# Substitutions in a nanobody against Immunity protein 51

The target is Immunity protein 51 of a polymorphic toxin system from Actinomycetes.

Target sequence: MTIHLHDFDGEHSLTLDAGGLAADAAVVAAGHEPNGYFWEGLVRFAWPDIAEQVDFDSEAGMFCAIGSSSDLARLRMAVEAVITSPEAVRDIIARAEASGFEFDD

Starting nanobody, numbered sequentially rather than by an antibody scheme: EVQLVESGGGLVQPGGSLRLSCAASGFKFSRRIMSWVRQAPGKGLEWIGRINSHGRQKYNPSLKSLVTISRDNSKNTLYLQMNSLRAEDTATYYCARGHELFFESSGIWGQGTTVTVSS

Every structure and binding outcome here comes from computation, and none is measured.

## N52->S

Q: Is predicted binding to the target preserved, improved, or reduced following N52->S?

A: Improved. In the binder's CDR2 loop, serine keeps the hydrogen bond and close fit that asparagine has with target D55. Nearby, binder H54 and R56 gain hydrogen bonds to the backbone of target V54 and E52, respectively, although binder I33 loses contact with target D55, and binder L101 with target F8. The smaller side chain may let CDR2 settle closer. This variant becomes the parent sequence, on which the next substitution is made.

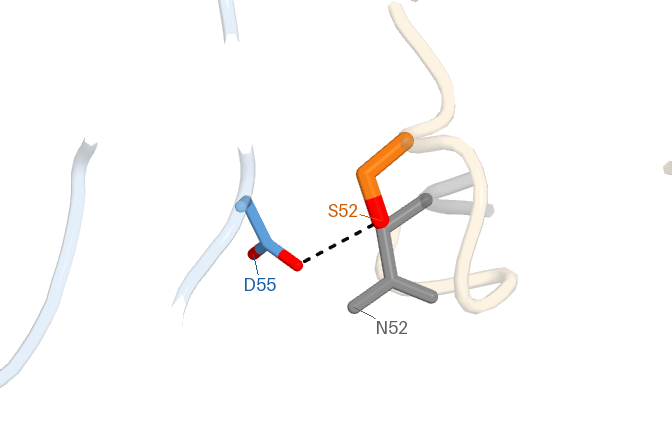
N52->S beside target D55, with the old side chain in gray, the new one in orange and the target in blue. Here and below, any dashes link polar atoms that lie close in one sampled model; the text counts only contacts that most of the models share.

## E104->R

Q: Does E104->R cost us anything in modelled binding to the target?

A: No, it gains predicted binding. The glutamate in binder CDR3 has no steady partner. Arginine forms a salt bridge with target D57, hydrogen bonds to its backbone and lies against target M62 and C64. The gain could come from these contacts or simply from removing a negative charge near an acidic surface. R104 joins S52 in the parent sequence.

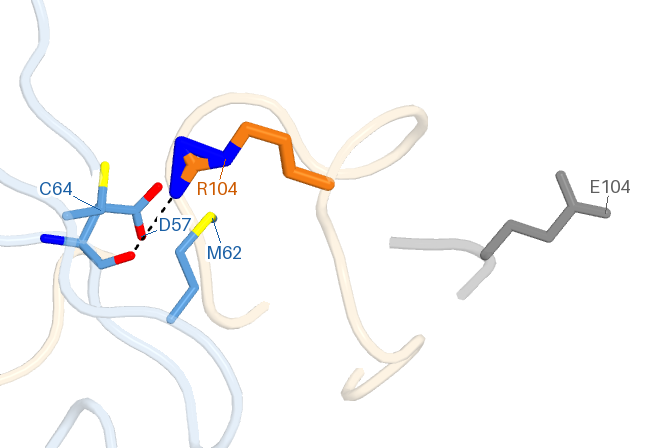
E104->R with target D57, M62 and C64, the old binder overlaid on the new pose.

## R31->Y

Q: Would you expect R31->Y to help this binder engage the target?

A: No, it is predicted to hinder engagement. In binder CDR1, R31 hydrogen bonds to the backbone of target E102 and rests against target R44 despite their like charges. Tyrosine keeps the main-chain hydrogen bond to R44, removes the charge conflict and adds contact with target D104, but loses the E102 bond. These mixed changes do not clearly explain the decline. The parent sequence keeps R31.

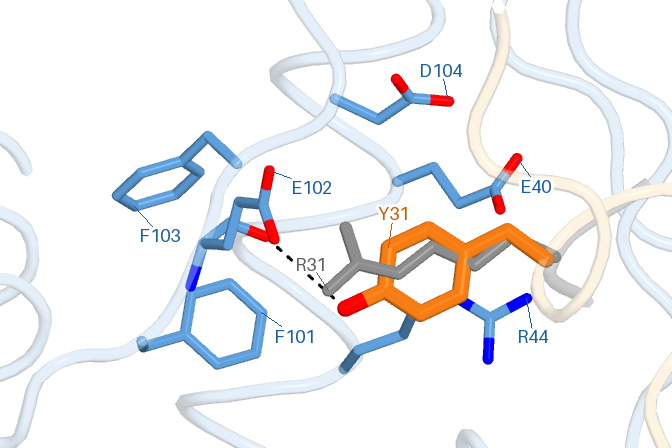
R31->Y among target residues including R44, E102 and D104.

## R104->N

Q: How does R104->N look for binding?

A: Unremarkable, with predicted binding about unchanged. Asparagine gives up arginine's contacts with target D57, M62 and C64 and only grazes target E59. Since a neutral residue does about as well, the earlier gain at this binder position probably owes more to losing glutamate than to acquiring arginine. R104 stays in the parent sequence.

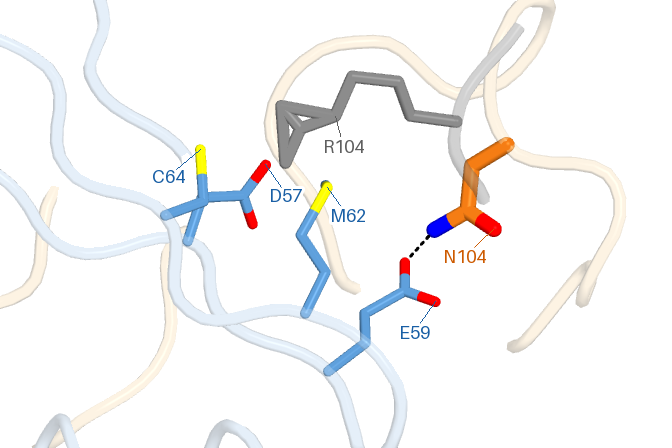
R104->N with target D57, E59, M62 and C64.

## S106->G

Q: Is computed binding preserved, improved, or reduced following S106->G?

A: Preserved. This serine in binder CDR3 only brushes target E59, and glycine makes no lasting contact. The hydroxyl group seems to contribute little, and the extra backbone freedom of glycine brings no evident benefit. The substitution is not carried forward.

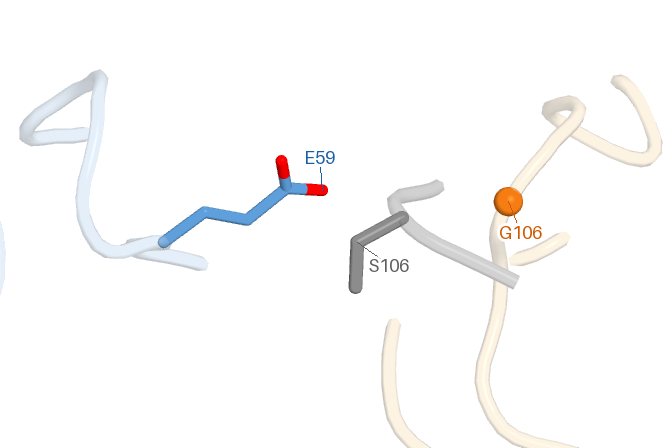
S106->G near target E59.

## I33->V

Q: Does I33->V cost us anything in binding to the target?

A: Yes, some predicted binding is lost. Both isoleucine and valine at this binder CDR1 position sit against target D57, so the contacts alone do not explain the difference. Valine is one carbon smaller and may fill the space less completely. The parent sequence retains I33.

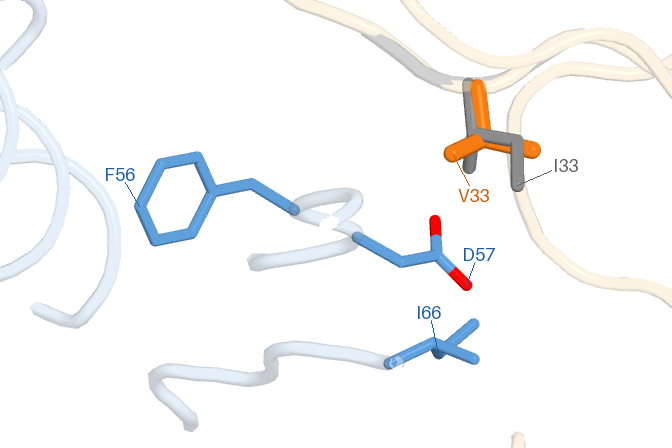
I33->V with target F56, D57 and I66.

## H54->Q

Q: Would you expect H54->Q to help the nanobody engage its target?

A: No, modelled engagement seems unaffected. In binder CDR2, histidine hydrogen bonds to the backbone of target A51 and V54 and touches target E52 and D55. Glutamine keeps the A51 bond and E52 contact, exchanges the V54 bond for one to the E52 backbone, and lets go of D55. One polar arrangement apparently stands in for the other. H54 remains.

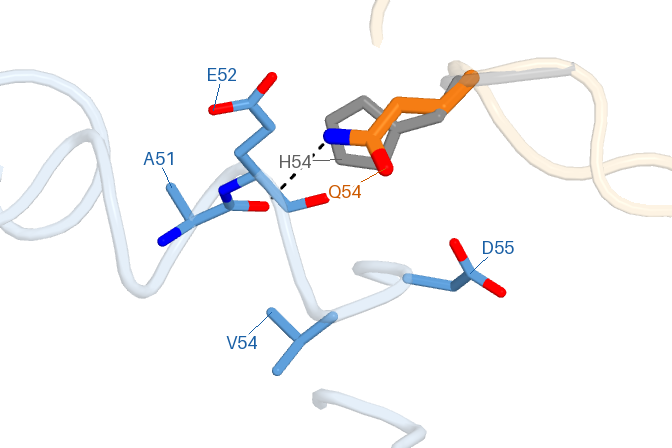
H54->Q alongside target A51, E52, V54 and D55.

## R50->K

Q: How does R50->K look for binding?

A: Poor; predicted binding deteriorates. Either side chain at this binder CDR2 position forms a salt bridge with target E11, so no lost contact accounts for the result. Arginine's broad, flat guanidinium group may meet the carboxylate with better geometry than lysine's compact amino group. The parent sequence keeps R50.

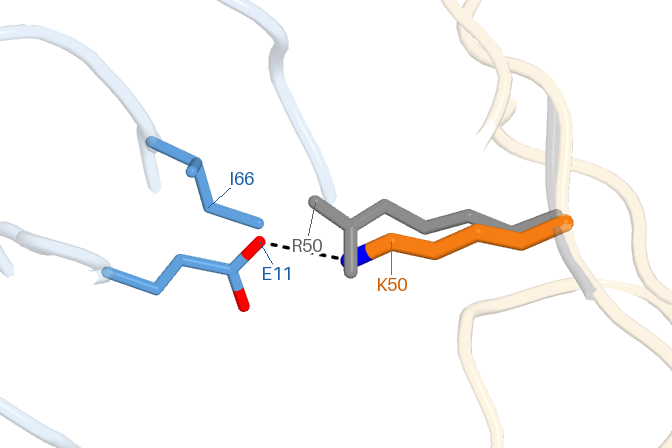
R50->K with target E11 and I66.

## R56->N

Q: Is predicted binding preserved, improved, or reduced following R56->N?

A: Reduced. Binder R56, in CDR2, lies along target D55, forms a salt bridge with it and hydrogen bonds to the backbone of target E52. Asparagine retains only a glancing contact with D55. It is uncharged and probably too short to reproduce this combination of interactions. R56 stays.

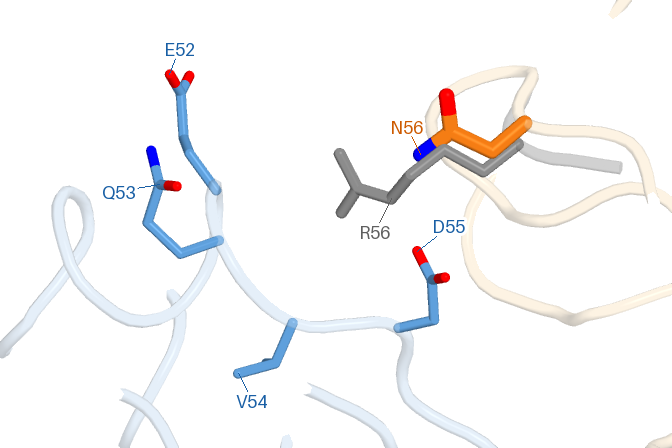
R56->N beside target E52, Q53, V54 and D55.

## K28->R

Q: Does K28->R cost us anything in binding?

A: No cost; predicted binding holds. Lysine in binder CDR1 forms a salt bridge with target E102 and touches target D104. Arginine bridges to both, and binder R31 also gains a salt bridge with D104. The added pairings bring no clear advantage, perhaps because charged groups must shed water to form them. The parent sequence keeps K28.

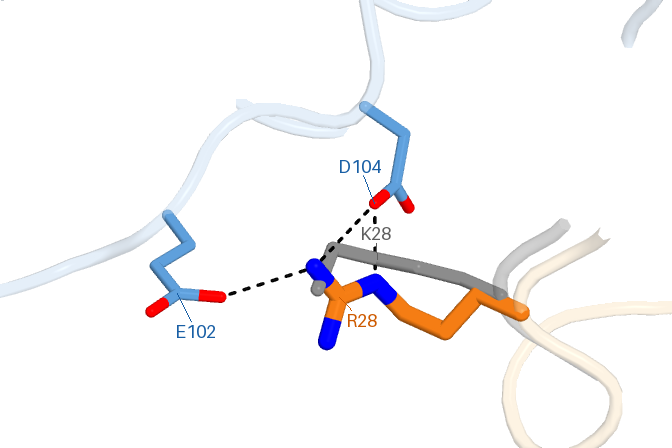
K28->R with target E102 and D104.

## I33->W

Q: Would you expect I33->W to help this binder engage the target?

A: No, it is predicted to hinder engagement severely. Binder I33 rests against target D57, whereas the tryptophan variant cannot be placed reliably on the target, so its contacts are unknown. A plausible reading is that the large, rigid indole ring does not fit here. The substitution is dropped.

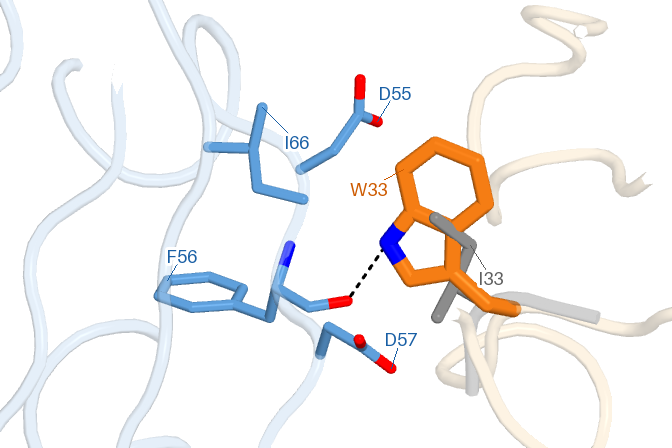
I33->W with target D55, F56, D57 and I66.

## S53->T

Q: How does S53->T look for binding?

A: Very poor; predicted binding deteriorates sharply. Serine in binder CDR2 lightly touches target R44, while threonine skims target D55. Binder H54 loses its hydrogen bond to the target A51 backbone, and binder R56 loses its bond to the target E52 backbone and its close fit against D55.

New contacts, from binder I33, F102 and S106 to target D55, F8 and E59 respectively, do not compensate. Threonine's extra methyl group may push CDR2 out of position. The parent sequence keeps S53.

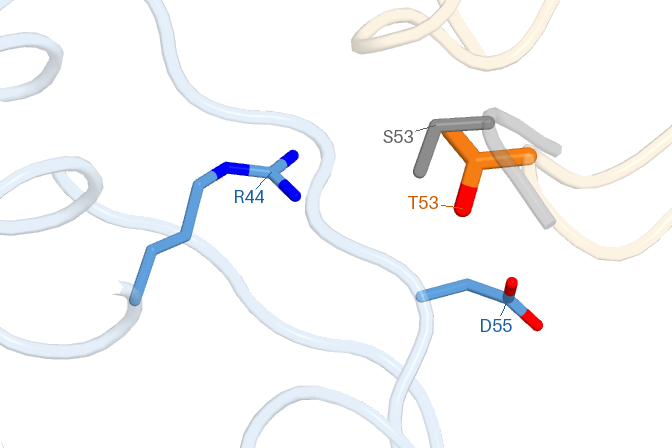
S53->T with target R44 and D55.

## R56->K

Q: Is modelled binding preserved, improved, or reduced following R56->K?

A: Reduced. Lysine keeps the salt bridge with target D55 but loses arginine's snug fit against that residue and the hydrogen bond to the target E52 backbone. Binder I33 picks up a contact with D55. Together with the asparagine variant, this suggests that the position needs arginine's shape and hydrogen bonding, and that charge alone is insufficient. R56 is retained.

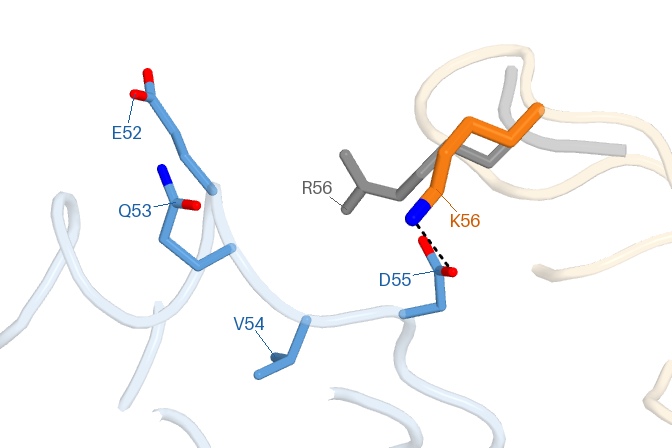
R56->K beside target E52, Q53, V54 and D55.

## I33->M

Q: Does I33->M cost us anything in binding to the target?

A: No, it gains a great deal of predicted binding. Where isoleucine contacts only target D57, methionine reaches target D55, D57 and I66. Binder H99 meanwhile stops resting against D57 and I66.

Methionine is long, unbranched and flexible, which probably lets it extend to the hydrophobic I66 through a space that valine underfills and tryptophan cannot enter. M33 joins S52 and R104 in the parent sequence.

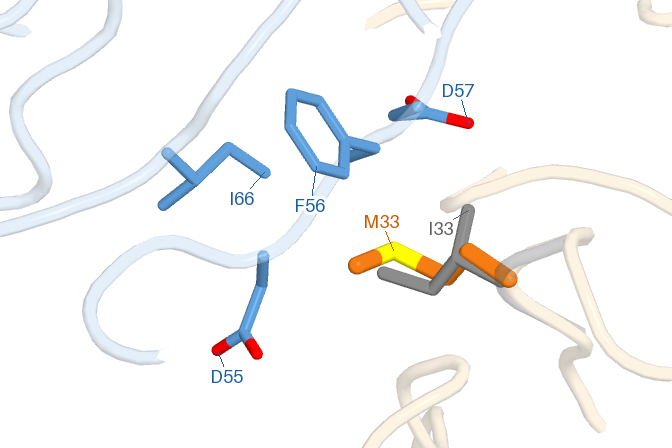
I33->M with target D55, F56, D57 and I66.

## R31->L

Q: Would you expect R31->L to help the nanobody engage its target?

A: No, predicted engagement seems unaffected. Leucine gives up the binder arginine's contacts with target R44 and E102 and instead leans on target D104. Relief from the like charge of R44 may offset the lost hydrogen bonds, which in any case appear dispensable. The parent sequence keeps R31.

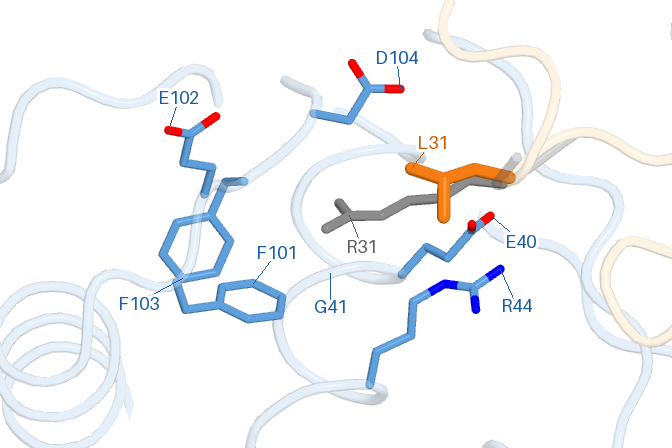
R31->L among target residues including R44, E102 and D104.

## H54->K

Q: How does H54->K look for binding?

A: Poor; computed binding deteriorates. Lysine keeps histidine's hydrogen bonds to the backbone of target A51 and V54, as well as the contact with target E52. The losses lie elsewhere: binder M33 parts from target D55, and binder S53 loses the hydrogen bond it makes to target R44 in this parent sequence. A positive charge near R44 may unsettle these neighbours in a way that neutral glutamine would not. H54 stays.

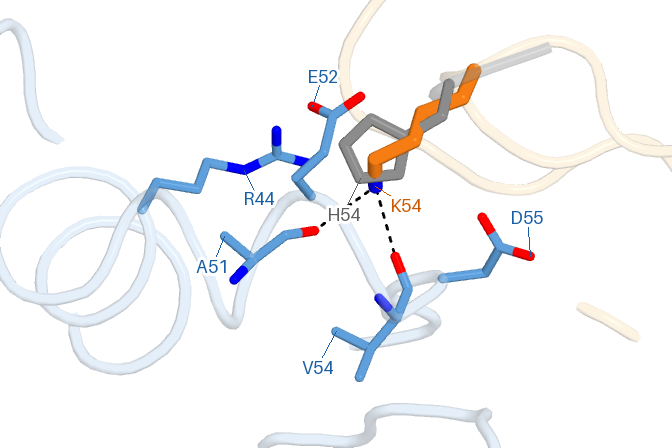
H54->K with target R44, A51, E52, V54 and D55.

## R31->T

Q: Is predicted binding preserved, improved, or reduced following R31->T?

A: Reduced. Threonine still touches target R44 and bonds to it through the main chain, but the hydrogen bond to the target E102 backbone disappears. Binder K28 also loses its salt bridge with E102, while binder R32 gains a bond to the target S58 backbone. Because leucine manages without the E102 hydrogen bond, the disturbance of K28 is a likelier cause. The substitution is not kept.

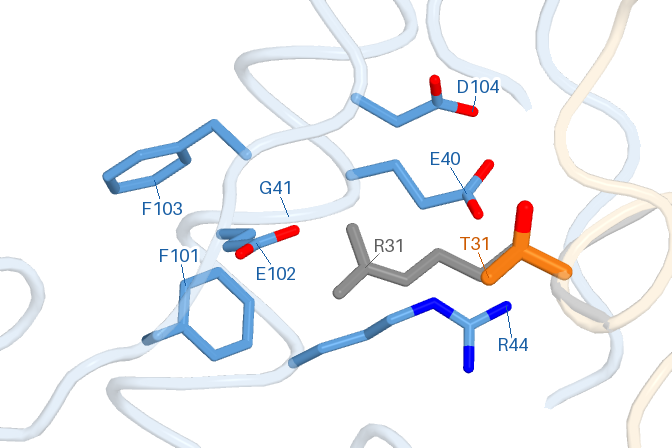
R31->T among target residues including R44, E102 and D104.

## R31->Y with M33 present

Q: Does R31->Y cost us anything in binding now that the parent sequence carries M33?

A: Yes, predicted binding falls again. As before, tyrosine contacts target R44 and D104 and gives up the bond to the target E102 backbone. This time binder M33 also loses contact with target D55, though that cannot account for the earlier result. The aromatic ring may be harder to accommodate than leucine, but the contacts leave the cause open. R31 remains.

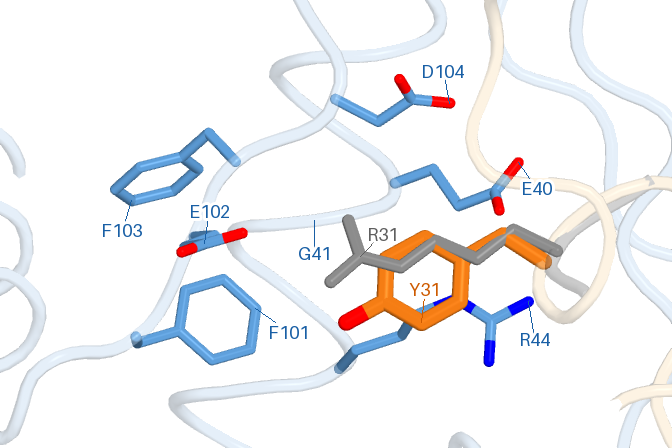
R31->Y with target E40, G41, R44 and F101 through D104.

## The resulting design

The best design carries I33->M/N52->S/E104->R. It is predicted to bind far better than the starting nanobody, and its interface is modelled with confidence.

Final sequence: EVQLVESGGGLVQPGGSLRLSCAASGFKFSRRMMSWVRQAPGKGLEWIGRISSHGRQKYNPSLKSLVTISRDNSKNTLYLQMNSLRAEDTATYYCARGHELFFRSSGIWGQGTTVTVSS

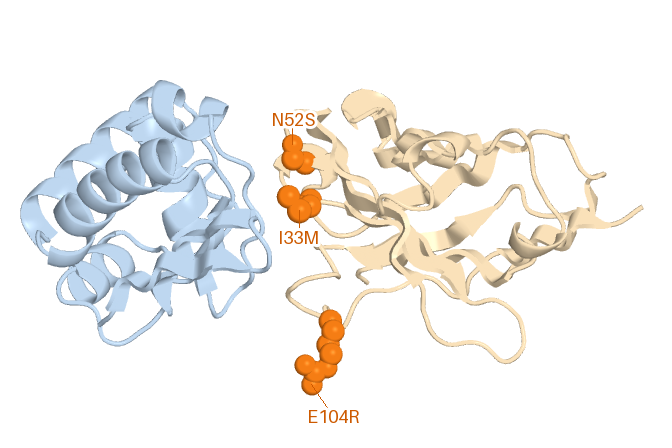
The whole final complex, with the target in pale blue, the binder in pale orange and the side chains of I33->M/N52->S/E104->R as orange spheres.

## What this target wants from a binder

The predictions favor a binder that meets this largely acidic surface with well-placed positive side chains. Binder R50 pairs with target E11 and D55, and binder R56 with D55; both do better as arginine than as lysine. Binder K28 pairs with target E102, and arginine serves about equally there. Binder R32 bridges to target E40 and D104, binder K58 and H99 engage target E11, and binder F103 covers target M62 and C64, although no variant tests these positions.

Shape also matters. The largest predicted gain comes from flexible, hydrophobic methionine at binder position 33, reaching target D55, D57 and I66. In CDR2, the predictions favor small serines at 52 and 53, and histidine or glutamine at 54 to bond with the target backbone. Binder position 31 accepts arginine or leucine, and 104 accepts arginine or asparagine. R104 has no steady contact in the final model, consistent with the idea that removing glutamate is what helps.

The predictions weigh most heavily against tryptophan at binder position 33 and threonine at 53. They also disfavor valine at 33, tyrosine or threonine at 31, lysine at 50, 54 or 56, asparagine at 52 or 56, and glutamate at 104.